Client: Which surface of the target, a histidine triad (HIT) family protein, does this minibinder cover?

Target sequence: MAEDCIFCRIVAGDIPGRIVAETDHAVAFLDANPLAPGHTLVVPREHYARLDEIPSDEAADLFGAVHDITDSVEAAVDADAVSIGINDGEAAGQEVPHTHVHLVPRFEGDGGGPFHAINPNSEQPSDAELDEIADAIRDA

Starting binder: RPRFITITATVPAKRPGRRLTFVIILEPKGGSPADLAENERRFRRVYDALDEFASRPRNYRISHRRQ

Predicted complex (target, then binder):
């Protein structure tokens, strides 16, 4: 299961990821298919498919990592706000069975709704654009 | 019947005067009595994790709601 998980591979360094922050139990990296510029994922280091499987201290560290990086993500892309959410379960929209928190930058007039109704309205960025955004998050 | 259980948790951001809102959308199990009990346990575990997060030595409060 873990060896088939793309997020576990990113956390382990087995495939490239644009990691922008790390804590004892969490890793933050850019979504390669973002809903908006700066769309960031924060994941537990260990493989937990569902949110309720995470031990409470590790889940608290995960939420703390989100809290710590959100201002940097917002600043890096000059966003007006950040939508923060978890889709827990396939029917809720979870496409990778490894818990991940979405940080989706929001821009006035972007036509999107709240987290559960965000419309994809971003063009897919180039590798160079992703590198620049990752550097900006790391520096902000 | 609702397709999802939605938790909204709001905490103060690091920046003074700003708040962060977490929206957690949980896929429920079916509607049997055993399924409803399991959904309640899952919901409780998420609340417990948010409470653990809020209890860390940070200068903020947490609030959250069930839908």
């Amino acid at each position: 299961m873990a060896e088939d998980c793309i997020f576990c591979r990113i956390v382990a360094g087995d495939i490239p990821g644009r990691i922008v922050a790390e804590t004892d139990h969490a890793v933050a990296f850019l979504d390669a298919n973002p809903l908006a510029p700066g769309h960031t994922l924060v994941v537990p280091r260990e493989h937990y498919a569902r949110l309720d499987e995470i031990p409470s201290d590790e889940a608290a560290d995960l939420f703390g990592a989100v809290h710590d990086i959100t201002d940097s993500v917002e600043a890096a892309v000059d966003a007006d706000a950040v939508s923060i959410g978890i889709n827990d379960g396939e029917a809720a929209g979870q496409e990778v069975p490894h818990t991940h928190v979405h940080l989706v930058p929001r821009f006035e007039g972007d036509g999107g709704g709240p987290f559960h109704a965000i419309n994809p309205n971003s063009e897919q960025p180039s590798d160079a654009e992703l590198d620049e955004i990752a550097d900006a998050i790391r520096d902000a | 019947r609702p397709r999802f259980i939605t938790i909204t948790a709001t905490v103060p951001a690091k920046r003074p005067g700003r708040r962060l809102t977490f929206v957690i959308i949980l896929e429920p199990k079916g509607g049997s009595p055993a399924d409803l009990a399991e959904n309640e346990r899952r919901f409780r575990r998420v609340y417990d994790a948010l409470d653990e997060f809020a209890s860390r030595p940070r200068n903020y409060r947490i609030s959250h709601r069930r839908q």

Consultant: It covers a strand edge, a neighboring helix and the loops around them. The binder's second strand pairs with that edge, while its helix lies over a hydrophobic patch with an acidic rim. All structures here, and all verdicts on whether binding improves, worsens or holds, are computed rather than measured.

Client: What does E52K, in the binder's helix, do?

Consultant: It ranks higher and becomes the best design so far. Glutamate lies against the target's D57 and A60. Lysine keeps both contacts, forms a salt bridge with D57 and hydrogen-bonds to S56, so a positive charge probably suits this acidic spot better.

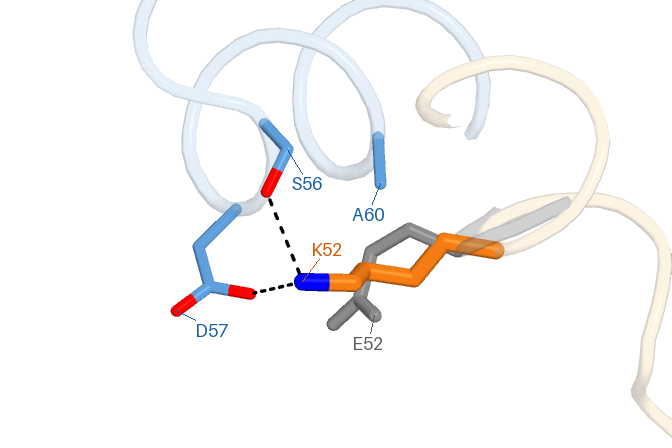
E52K beside target S56, D57 and A60, with the old side chain gray, the new one orange and target residues blue. Only one of the repeated predictions is pictured each time, with dashes for its possible hydrogen bonds; some don't hold up in repeat predictions, and the text doesn't count them.

Client: With K52 in place, what about R15Y in a binder loop?

Consultant: Predicted affinity is lower. Both residues rest on target D71 and hydrogen-bond to it through their backbone, so the local contacts don't explain the drop. Losing a positive charge near acidic residues may matter.

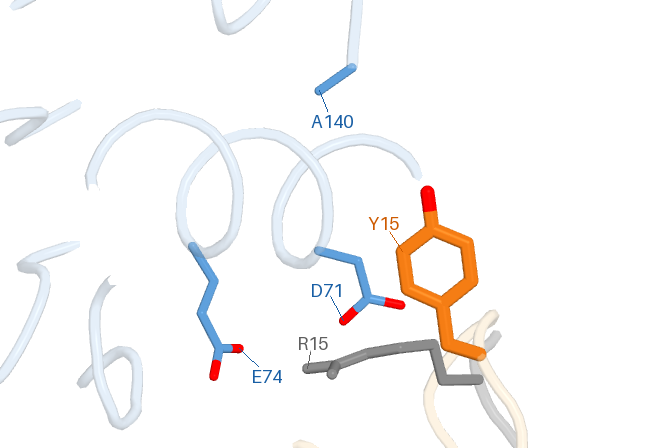
R15Y with target D71 and E74.

Client: And V23L, on the pairing strand?

Consultant: It is predicted to be harmless but no better, so valine stays. Leucine adds contact with target F115, while the backbone hydrogen bonds to I84 and I86, perhaps this position's main contribution, persist.

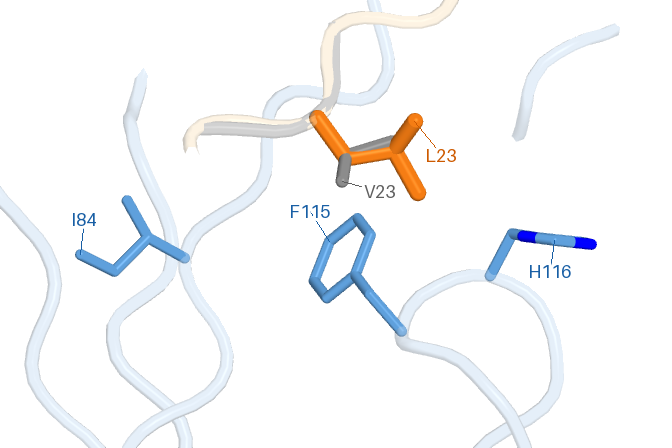
V23L with target I84, F115 and H116.

Client: How does R45Y in the helix fare?

Consultant: This variant ranks lower. Arginine hydrogen-bonds to the backbone of target D52, whereas tyrosine leans on D52 and bonds to the I54 backbone. That exchange may not make up for removing a positive charge from the acidic rim.

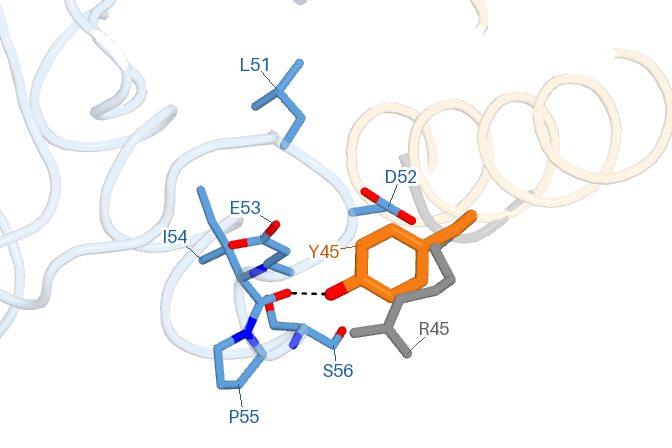
R45Y along target residues L51 to S56.

Client: What about E27W, just past the pairing strand?

Consultant: It ranks far lower. Tryptophan keeps the backbone pairing with target D88 and contact with A91, but loses glutamate's salt bridge to R50 and the hydrogen bonds to R50, E90 and A91. The large ring probably fits this loop poorly.

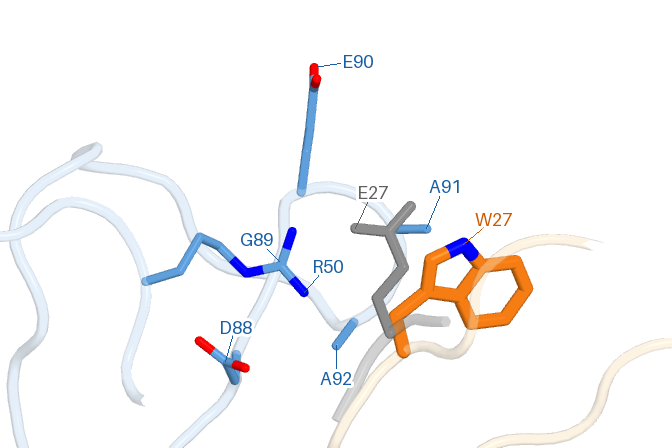
E27W with target R50 and D88 to A92.

Client: And F53Q, in the helix?

Consultant: Predicted affinity is much lower. Phenylalanine spreads over the target's A60, F63, G64 and H67, while polar glutamine reaches only G64, apparently leaving the hydrophobic patch poorly covered.

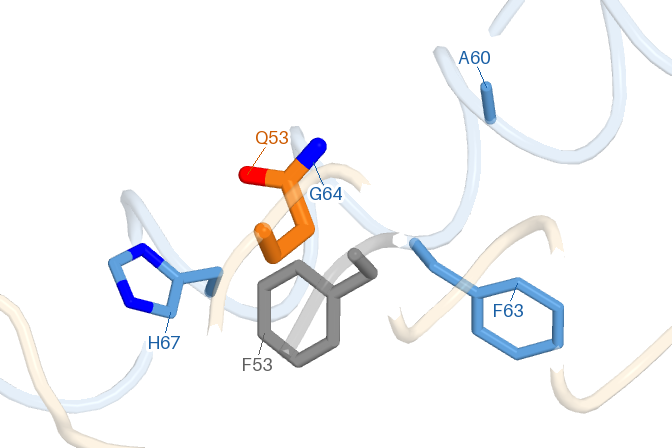
F53Q with target A60, F63, G64 and H67, the old binder laid onto the new pose.

Client: Back in the loop, what does E27I do?

Consultant: It is predicted to be very harmful. The binder has no reliable modelled placement, so contacts cannot explain the result. Branching close to the backbone may be awkward here, but that is conjecture.

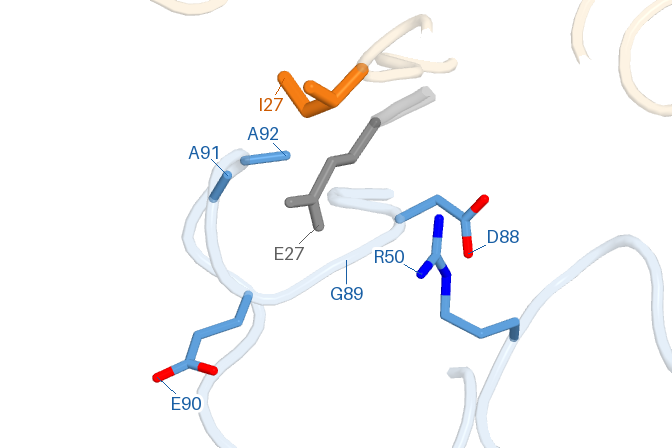
E27I with target R50 and D88 to A92.

Client: How about F4W, near the binder's N-terminus?

Consultant: That ranks lower. Phenylalanine sits against target A91 and A92, while tryptophan leaves them and only grazes H116. The smaller ring seems the better fit for these alanines.

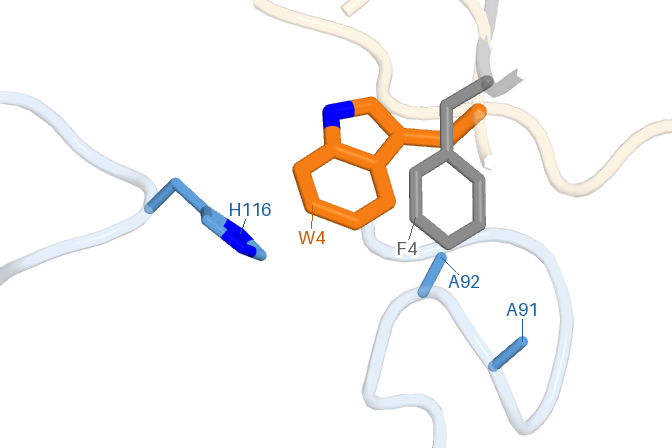
F4W with target A91, A92 and H116.

Client: What happens with L20Y on the pairing strand?

Consultant: The variant ranks far lower. Leucine nestles among target H67, T70 and I84. Tyrosine keeps the latter two and hydrogen-bonds to D71, but loses H67. A compact hydrophobic fit appears to be worth more than the new bond.

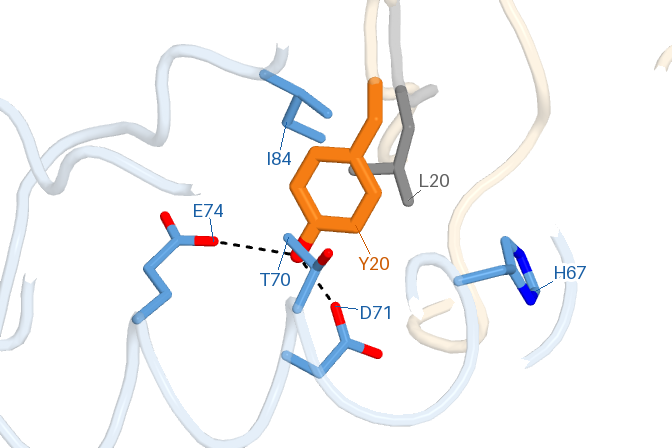
L20Y with target H67, T70, D71 and I84.

Client: And R45P in the helix?

Consultant: Predicted affinity is far lower. The hydrogen bond to the backbone of target D52 disappears, and proline merely brushes I54, S56 and A59. Lacking an amide hydrogen, it may also distort the binder's helix.

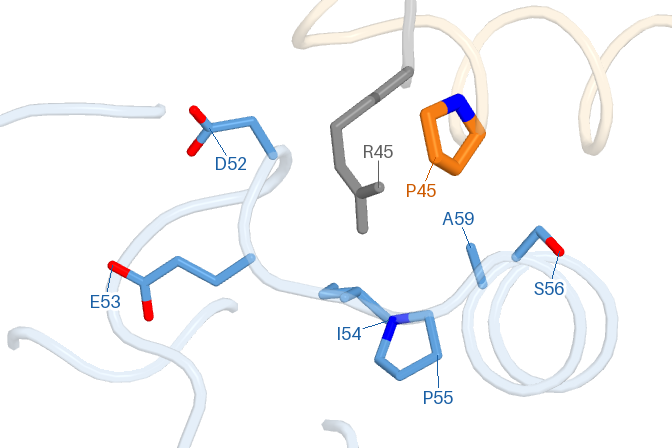
R45P with target D52, I54, S56 and A59.

Client: What about R42E, one turn earlier?

Consultant: This replacement is predicted to be very harmful. Arginine forms salt bridges with target D52 and D88, and glutamate puts a negative charge beside both. Repulsion is the likely cause, and binder I24 and V46 also lose contact with target L51.

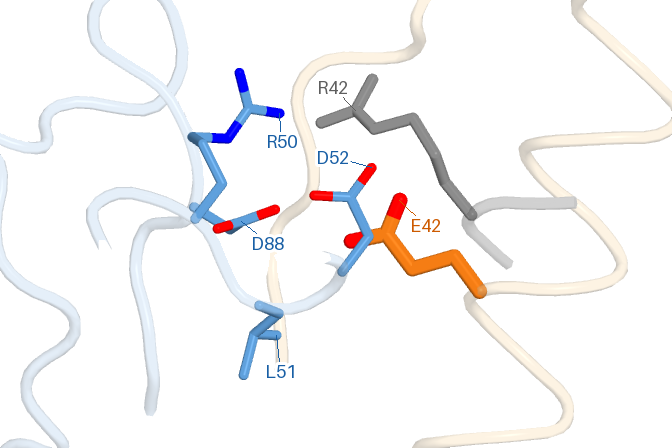
R42E with target R50, L51, D52 and D88.

Client: How does F53L compare with the best design so far?

Consultant: It ranks far lower. Leucine retains target F63 and H67 but gives up A60 and G64, suggesting that being hydrophobic is not enough here.

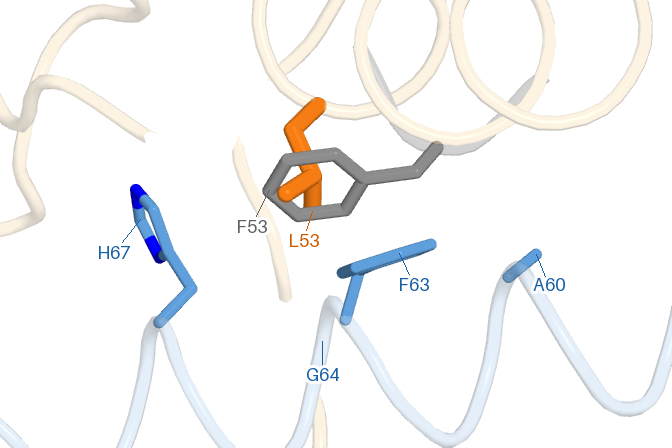
F53L with target A60, F63, G64 and H67.

Client: And F53M?

Consultant: Again, predicted affinity is much lower. Methionine reaches target F63 and G64 but misses A60 and H67. Like glutamine and leucine, it covers only part of the surface under the flat ring, which may explain all three results.

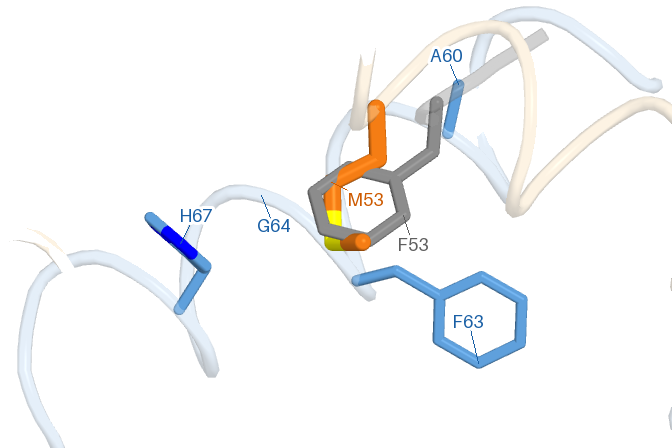
F53M with target A60, F63, G64 and H67.

Client: What does V46M, also in the helix, do?

Consultant: It ranks far lower. Valine touches target L51 and D52, methionine only L51, and binder I24 loses contact with target F63. The longer side chain may unsettle the surrounding packing.

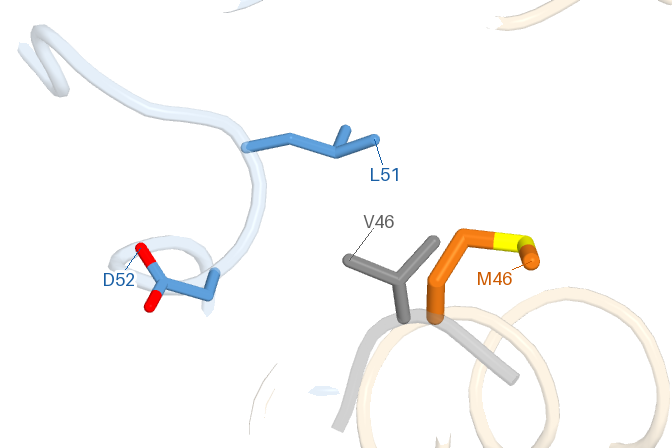
V46M with target L51 and D52.

Client: What about E27A in the loop?

Consultant: It is predicted to be helpful and joins E52K in the best design so far. Alanine gives up the salt bridge to target R50, yet its backbone still bonds to R50 and D88, and it tucks against A91 and A92. Tryptophan and isoleucine remove the charge too, so small size probably makes the difference.

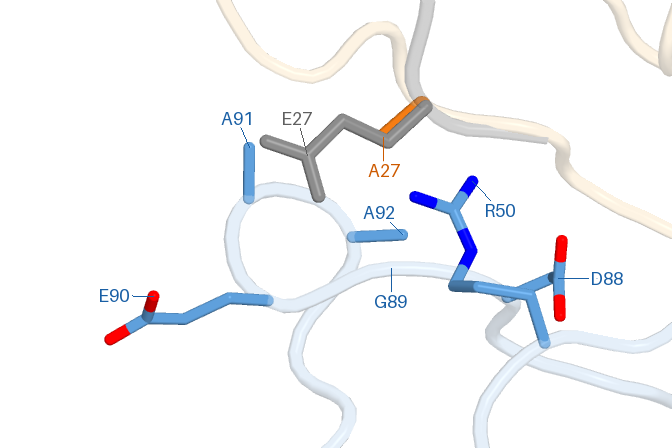
E27A with target R50 and D88 to A92.

Client: On that design, how does K52R fare?

Consultant: The ranking is about level, and lysine stays. Arginine keeps the hydrogen bond to target S56 but loses the D57 salt bridge and A60 contact. The earlier gain may therefore owe more to removing glutamate than to that bridge.

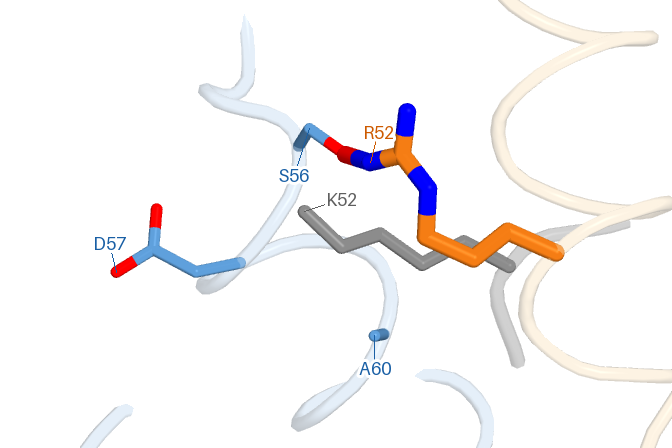
K52R with target S56, D57 and A60.

Client: And R42A?

Consultant: It is predicted to be harmless, though it is not carried forward. Alanine still touches target D52, and binder K29 takes over the salt bridge to it, possibly compensating. Losing this charge seems tolerable, unlike reversing it in the earlier design.

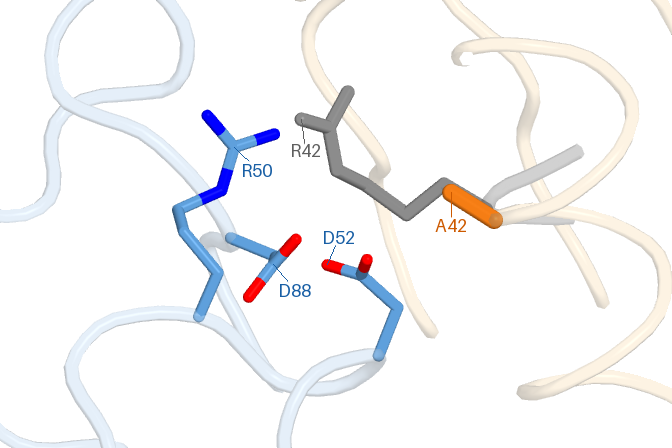
R42A with target R50, D52 and D88.

Client: What happens with K14Y, in the loop before the pairing strand?

Consultant: It ranks far lower. Both residues lie against target H67 and D68, and tyrosine hydrogen-bonds to the D68 side chain where lysine bonds to its backbone. That hardly explains so large a drop, though the lost positive charge may contribute.

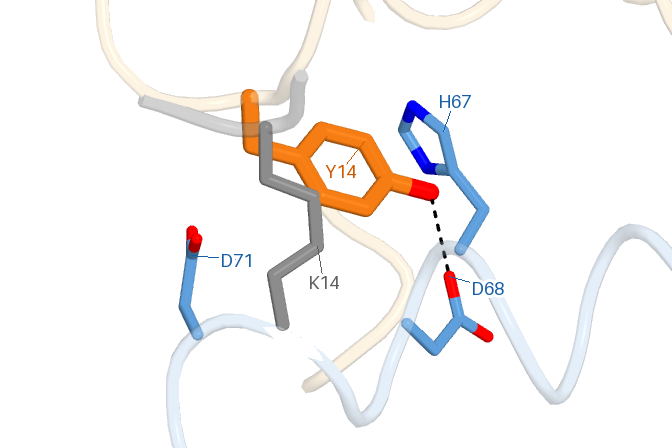
K14Y with target H67, D68 and D71.

Client: And P57F, in the loop after the helix?

Consultant: Predicted affinity is higher, and the replacement is kept. Proline has no lasting contact with the target, while phenylalanine rests on its H67. This plausibly extends the packing that binder L20 and F53 provide around that histidine.

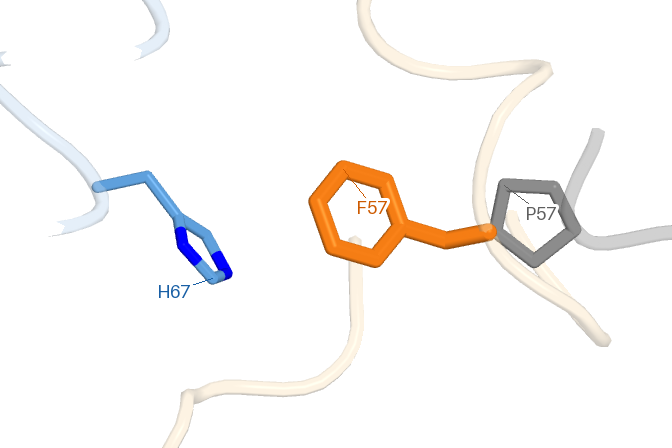
P57F with target H67.

Client: Which design is best overall?

Consultant: E27A/E52K/P57F, which ranks far higher than the start and has a confidently predicted interface. Binder K52 has no steady target contact in that model, so its precise role remains uncertain.

Final binder: RPRFITITATVPAKRPGRRLTFVIILAPKGGSPADLAENERRFRRVYDALDKFASRFRNYRISHRRQ

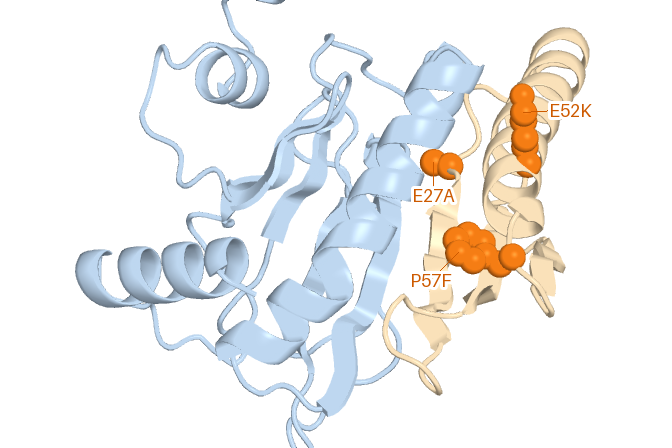
The final complex, with the target pale blue, the binder pale orange and the E27A/E52K/P57F side chains as orange spheres.

Client: So what does this target want from a binder?

Consultant: The predictions favor backbone pairing from binder positions 23, 25 and 27 to target I84, I86 and D88. Beside it, binder L20, F22, I24, V46, L50 and F53 form a hydrophobic face over target L51, F63, H67 and I84. In the binder, they favor phenylalanine at 4, 53 and 57, leucine at 20, valine at 46 and a small alanine at 27, while 23 accepts valine or leucine. Positive side chains at 14, 15, 45 and 52 appear to suit the acidic rim.

They argue against glutamate at binder positions 42 and 52, proline at 45, tyrosine in place of the positive residues at 14, 15 and 45, bulkier side chains at 4, 20, 27 and 46, and giving up the ring at 53.